Biochemist: The target is a DUF6848 domain-containing protein from Desulfovibrionaceae, possibly a single domain of it. The site is mostly helical, with some loop residues.

Target sequence: MPEETMNRTDSRKFVKFSHTFADPWAGESADDAKDVTLTYRFAKPTKTQIQRLQDKAGKNPGQASRNLVLDVVHPEDKQALLDAMEEYPGLSTTFATAIIKGVGISADLGN

Starting minibinder: SKAIEAIIFLLYSIRAAYKDGFPMSPQLIRDTLEFIRNWLKKNGTPEQLKEFEELMKEGGADGADKMIELFKRMQ

Structure prediction before any mutation:
């Protein structure tokens, strides 16, 4: 029986983010590409994590994005995210963008 | 400021999508650019907003580079 301590609440609250894209290699033909949907839980980045993200993004935006998503991903989702980033190299940038847009910057920037 | 730092990251991400071919949907790119445009409407000058809007029409990695430089000048 799986051990369920995930609801013991670590110190962070996690929110699901999903991304769906067409992968030509998921089917037999590029014209018949299959959608891939990936869903992971992420905590809200801290101000320090945002600063580090920007500091590294100029030199290596892929690594900056990877560092952020791994820092804030739910521990139970971390290995699945690692495996997915090996298969889809741009995935970390996609999720990092969604996280930044959706959780802290929008509220501050919008008003 | 932290808001400008976050926007610069978003623009680097858009540039990486154009330069490196990361699988980033056109809708996500557009929505992110609109998010930044709305920030400028509230926080930037009319000249900065006009410049950003012209860069949105230019597009591509070169457009994204120029957007990054615009926001760096605001720091």
């Amino acid at each position: 029986m799986p051990e369920e301590t995930m609801n013991r609440t670590d110190s962070r609250k996690f929110v699901k983010f999903s991304h769906t894209f067409a992968d030509p290699w998921a089917g037999e033909s590029a014209d018949d590409a299959k959608d891939v949907t990936l869903t992971y839980r992420f905590a809200k980045p801290t101000k320090t994590q945002i600063q580090r993200l920007q500091d590294k993004a100029g030199k290596n935006p892929g690594q900056a994005s990877r560092n952020l998503v791994l820092d804030v991903v739910h521990p139970e989702d971390k290995q699945a995210l690692l495996d997915a980033m090996e298969e889809y190299p741009g995935l970390s940038t996609t999720f990092a963008t969604a996280i930044i847009k959706g959780v802290g910057i929008s509220a501050d920037l919008g008003n | 400021s932290k808001a400008i730092e976050a926007i610069i990251f978003l623009l680097y991400s858009i540039r990486a999508a154009y330069k490196d071919g990361f699988p980033m949907s056109p809708q996500l790119i557009r929505d992110t650019l609109e998010f930044i445009r709305n920030w400028l409407k509230k926080n930037g000058t009319p000249e900065q907003l006009k410049e950003f809007e012209e860069l949105m029409k230019e597009g591509g990695a070169d457009g994204a580079d120029k957007m990054i430089e615009l926001f760096k000048r605001m720091q």

Structural biologist: Every structure and every effect on binding here comes from computation, not from experiment.

Biochemist: With that start as the baseline, what does E5→I do in the binder's first helix?

Structural biologist: Predicted binding is about the same, so the baseline stays. Glutamate rests against target Q54, and isoleucine also reaches target I50, but that added hydrophobic contact brings no clear benefit in this trial.

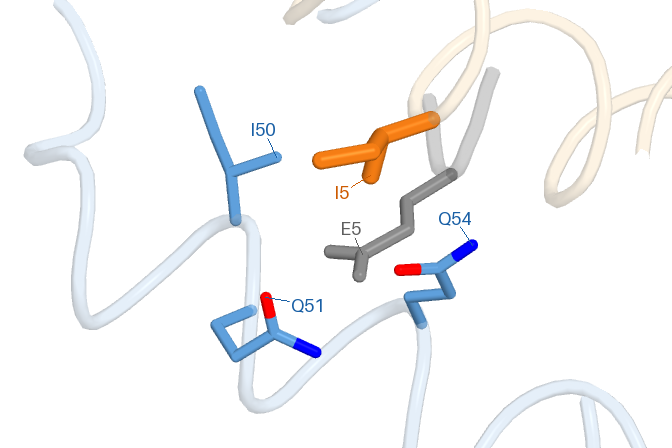
E5→I with the old side chain in gray, the new one in orange, and target I50, Q51 and Q54 in blue. The close-ups each come from a single predicted structure, whose polar contacts are dashed; the text goes by what most predictions agree on, which may be fewer bonds.

Biochemist: And K2→L, near the start of that helix?

Structural biologist: This is expected to be a stronger binder, and it becomes the baseline. Lysine hydrogen-bonds to target Q51, whereas leucine lies against target K47 and I50. Covering that nonpolar surface may be worth more than an exposed hydrogen bond.

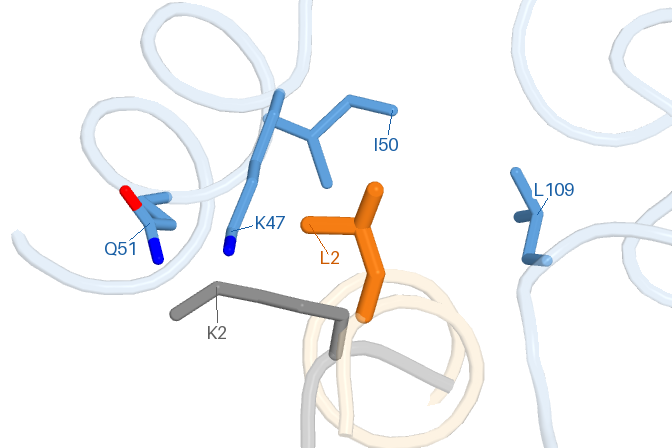
K2→L beside target K47, I50, Q51 and L109.

Biochemist: What about D31→F in the second helix?

Structural biologist: A far weaker binder is expected. Aspartate only grazes target K101, and with phenylalanine the binder cannot be placed reliably, so there are no new contacts to explain the loss.

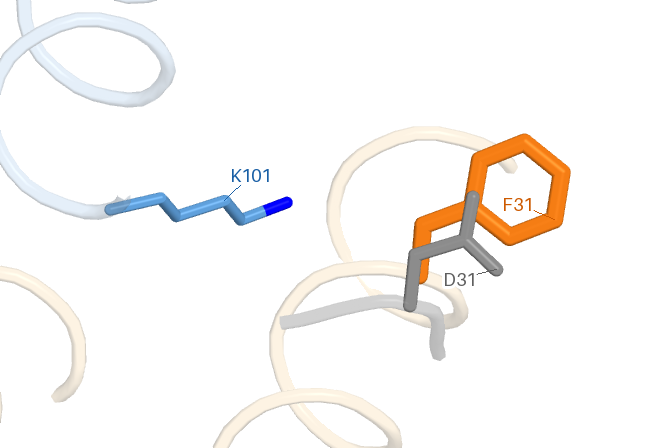
D31→F with target K101.

Biochemist: How does F9→L fare in the first helix?

Structural biologist: It is expected to bind more weakly. Phenylalanine sits among target L53, A57, A96 and I100. Leucine keeps L53 and I100 but trades the alanines for I50 and Q54. The ring probably fills this hydrophobic patch better, and contacts gained elsewhere do not compensate.

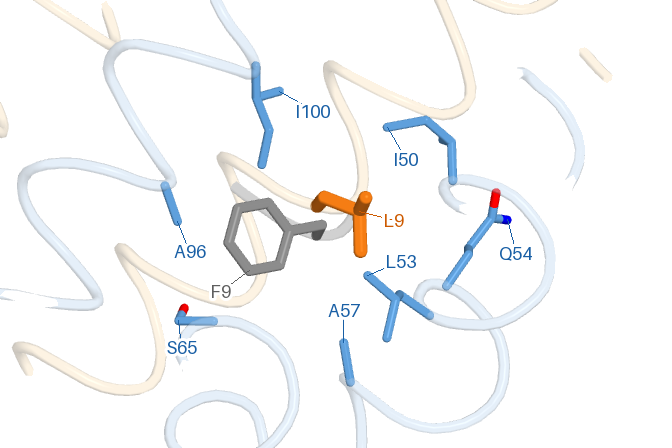
F9→L among target I50, L53, Q54, A57, S65, A96 and I100.

Biochemist: And F35→W in the second helix?

Structural biologist: Expected binding hardly changes, so F35 stays. Both rings lean on target K101 and I105, and the larger one finds no new partner.

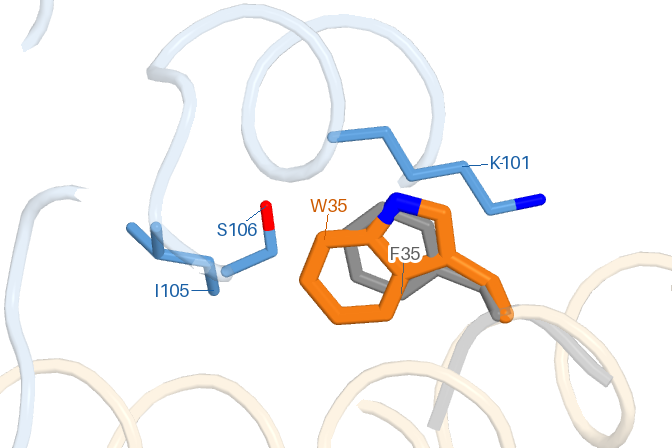
F35→W near target K101, I105 and S106.

Biochemist: What does D31→L do?

Structural biologist: The prediction is a weaker binder. Leucine, like aspartate, merely brushes target K101, while binder F22 gains target P61. These contacts don't explain the drop, though both swaps at position 31 remove a negative charge near the lysine.

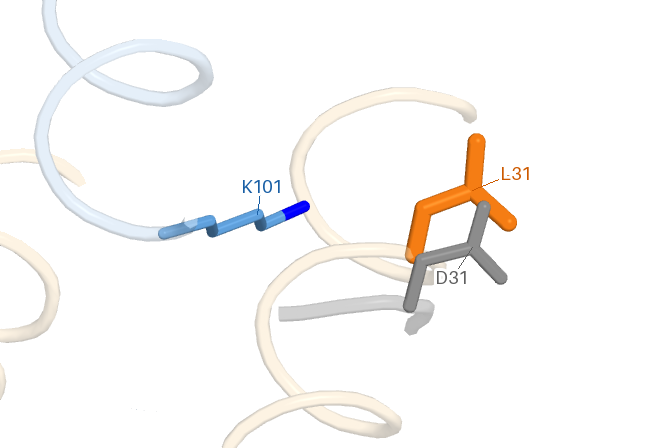
D31→L alongside target K101.

Biochemist: And its neighbor, with T32→Y?

Structural biologist: That is expected to be a much weaker binder. Threonine both hydrogen-bonds to target K101 and nestles against it. The tyrosine variant has no dependable bound arrangement, perhaps because the ring cannot reproduce that close fit.

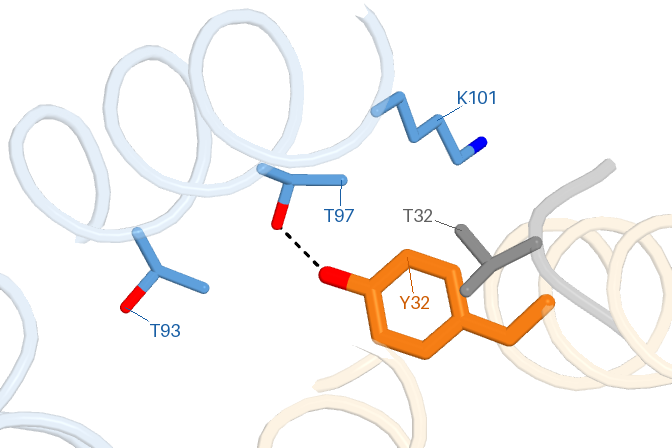
T32→Y with target T93, T97 and K101.

Biochemist: What comes of F35→I?

Structural biologist: Predicted binding is level with the baseline, which stands. Isoleucine meets target K101 and I105 just as phenylalanine does, suggesting that this position needs no aromatic ring.

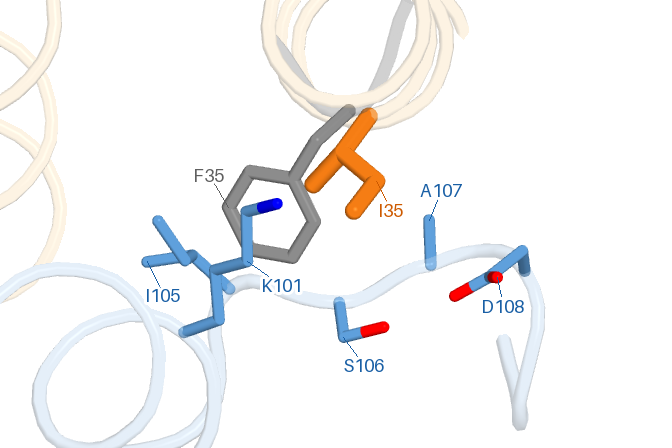
F35→I beside target K101, I105, S106, A107 and D108.

Biochemist: Back in the first helix, what about Y12→R?

Structural biologist: It is expected to bind about equally, so Y12 stays. Tyrosine covers target A57 and G58; arginine keeps A57 and hydrogen-bonds to the backbone of target Q54. Elsewhere, binder M24 gains target T93 and binder R15 loses its bond to the backbone of target G58, among other shifts that may cancel out.

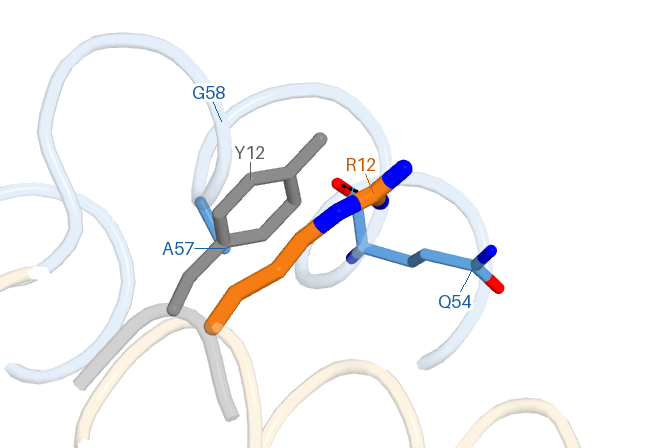
Y12→R near target Q54, A57 and G58.

Biochemist: And W39→Y in the second helix?

Structural biologist: No real change in binding is predicted, and the swap is not kept. Tryptophan hydrogen-bonds to the backbone of target I105 and touches both I105 and S106, while tyrosine makes no lasting contact. The contacts leave unexplained why that costs so little.

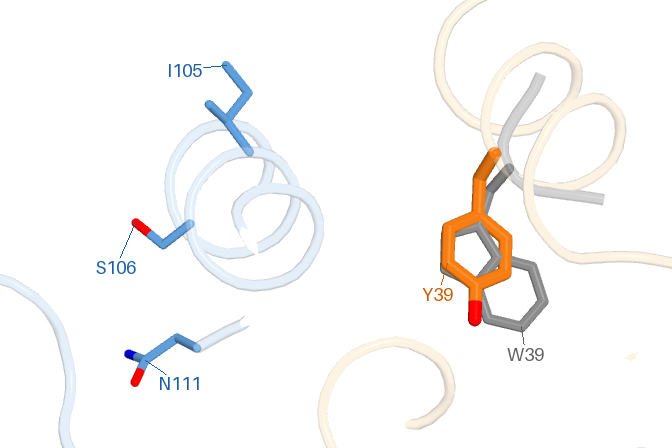
W39→Y with target I105, S106 and N111.

Biochemist: How about L28→Y, earlier in that helix?

Structural biologist: A weaker binder is expected. Leucine lightly skims target T94, T97 and K101, while tyrosine settles against T94. The bulkier, more polar ring may suit this space less well, though the contacts show no clear cause.

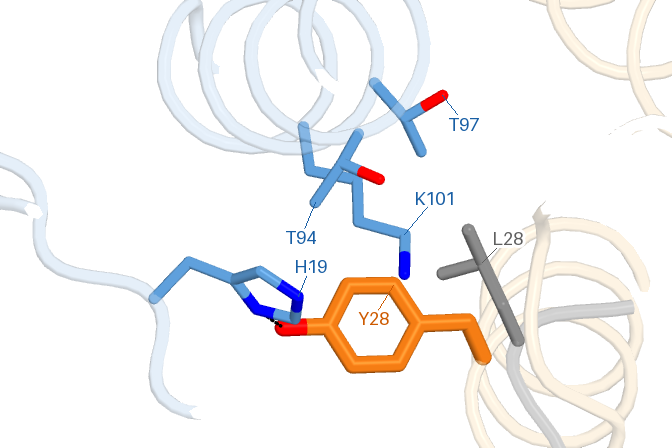
L28→Y among target H19, T94, T97 and K101.

Biochemist: What does E5→I do on the present baseline, which carries K2→L?

Structural biologist: Here it is expected to give a far stronger binder, and the baseline becomes K2→L + E5→I. Glutamate touches target Q54, whereas isoleucine spans I50, Q51 and Q54. Binder L2, A6 and F9 gain target Q51, I100 and A64 respectively, although binder I8 loses Q54. Only position 2 differs from the first trial, so the benefit appears to depend on L2. About a helical turn apart, L2 and I5 may form one hydrophobic surface over target I50.

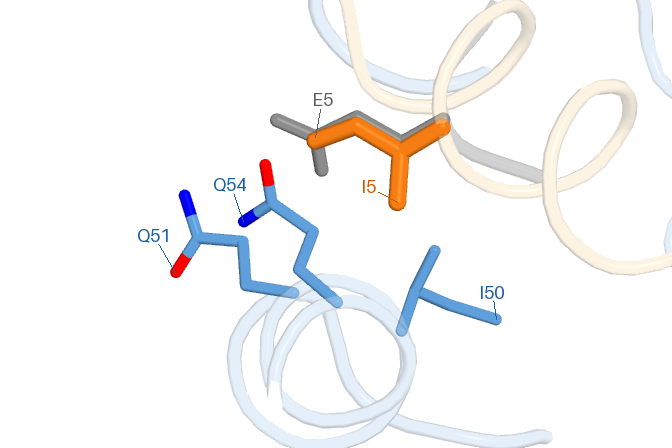
E5→I beside target I50, Q51 and Q54.

Biochemist: And I7→W in the same helix?

Structural biologist: Predicted binding is far weaker. Isoleucine rests on target I105, but tryptophan meets G104 instead, and the contacts just gained by binder L2, A6 and F9 disappear. The large ring probably shifts the helix, and a new hydrogen bond from binder W39 to target D108 does not make up for it.

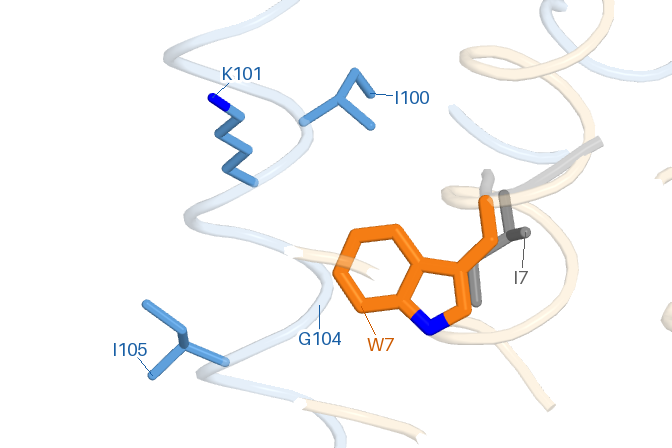
I7→W near target I100, K101, G104 and I105.

Biochemist: What happens with T32→E in the second helix?

Structural biologist: It is expected to be a far weaker binder. Glutamate still touches target K101 and replaces threonine's hydrogen bond with a salt bridge, yet binder L2 loses target K47 and Q51, and binder F9 loses A64. Together with the tyrosine trial, this suggests that a compact fit matters more here than complementary charge.

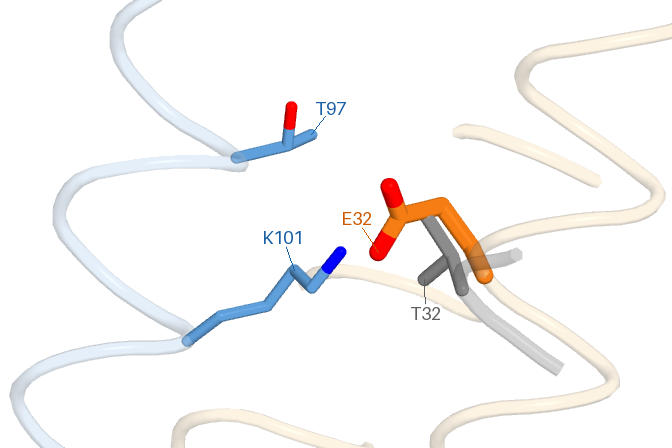
T32→E with target T97 and K101.

Biochemist: And F9→R in the first helix?

Structural biologist: Much weaker binding is predicted. Arginine keeps target L53 and I100, reaches L68 and hydrogen-bonds to the backbone of A64, but gives up the ring's packing against A57, S65 and A96. Binder I5 also loses target Q54. Like leucine, it lacks the ring's shape, and burying its charge probably adds a further cost.

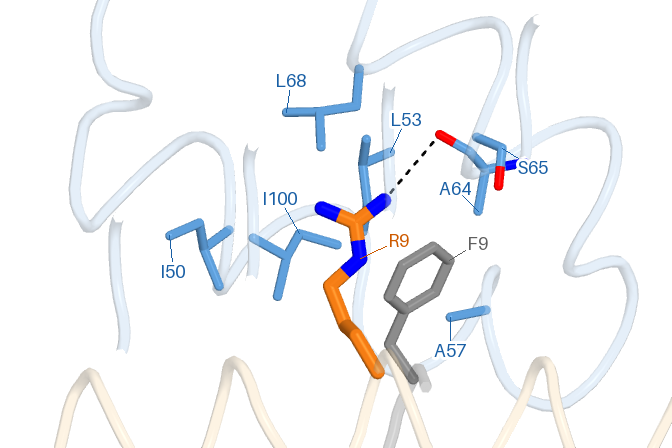
F9→R among target I50, L53, A57, A64, S65, L68 and I100.

Biochemist: One turn along, what about S13→I?

Structural biologist: The expected strength is about the same, so S13 stays. Serine scarcely reaches target P61 and T93. Isoleucine sits against T93, but binder A6 loses target I100, which may offset the gain.

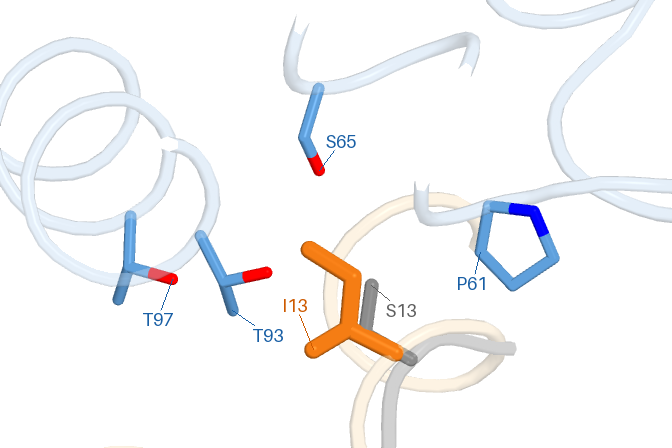
S13→I beside target P61, S65, T93 and T97.

Biochemist: And F22→L, in the loop between those helices?

Structural biologist: A stronger binder is expected, and this becomes the baseline. Phenylalanine presses on target G62 and T93, while leucine only brushes them and P61. Meanwhile binder A6, A16 and W39 gain target I105, P61 and S106 respectively. The smaller side chain may let both helices settle more closely.

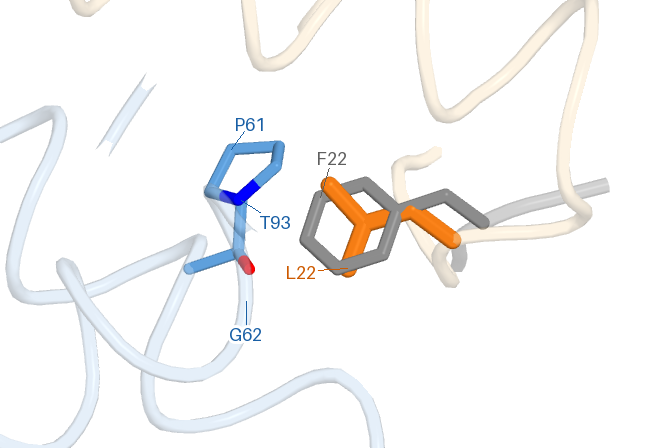
F22→L near target P61, G62 and T93.

Biochemist: Which design comes out best overall?

Structural biologist: K2→L + E5→I + F22→L, which is expected to be a far stronger binder than the start and has a confidently modelled interface.

Its sequence: SLAIIAIIFLLYSIRAAYKDGLPMSPQLIRDTLEFIRNWLKKNGTPEQLKEFEELMKEGGADGADKMIELFKRMQ

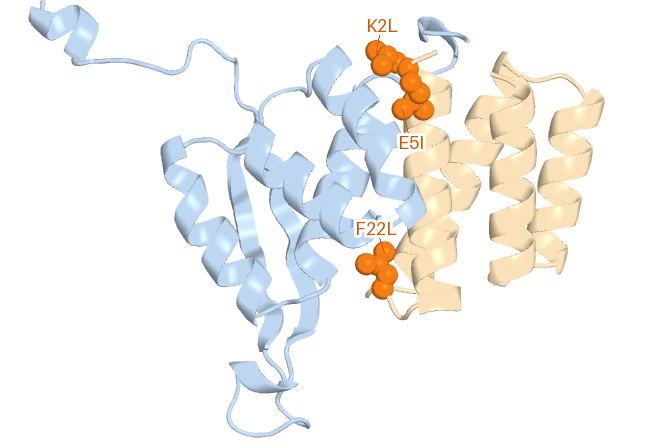
The final complex, with the target in pale blue, the binder in pale orange, and K2→L + E5→I + F22→L as orange spheres.

Biochemist: So what does this target want from a binder?

Structural biologist: The predictions favor a hydrophobic face on the binder's first helix: L2 and I5 together over target I50, and the F9 ring among target L53, A57, A64, A96 and I100. In the binder's loop, they prefer leucine to phenylalanine at 22. On its second helix, they favor compact T32 hydrogen-bonding to target K101, with aspartate kept at 31.

Binder position 35 accepts each hydrophobic side chain tried, and 12, 13 and 39 each tolerate the one swap made there. The predictions disfavor large rings at binder positions 7, 28, 31 and 32, leucine at 9 or 31, arginine at 9, and glutamate at 32, even where the swap offers a new hydrogen bond or salt bridge.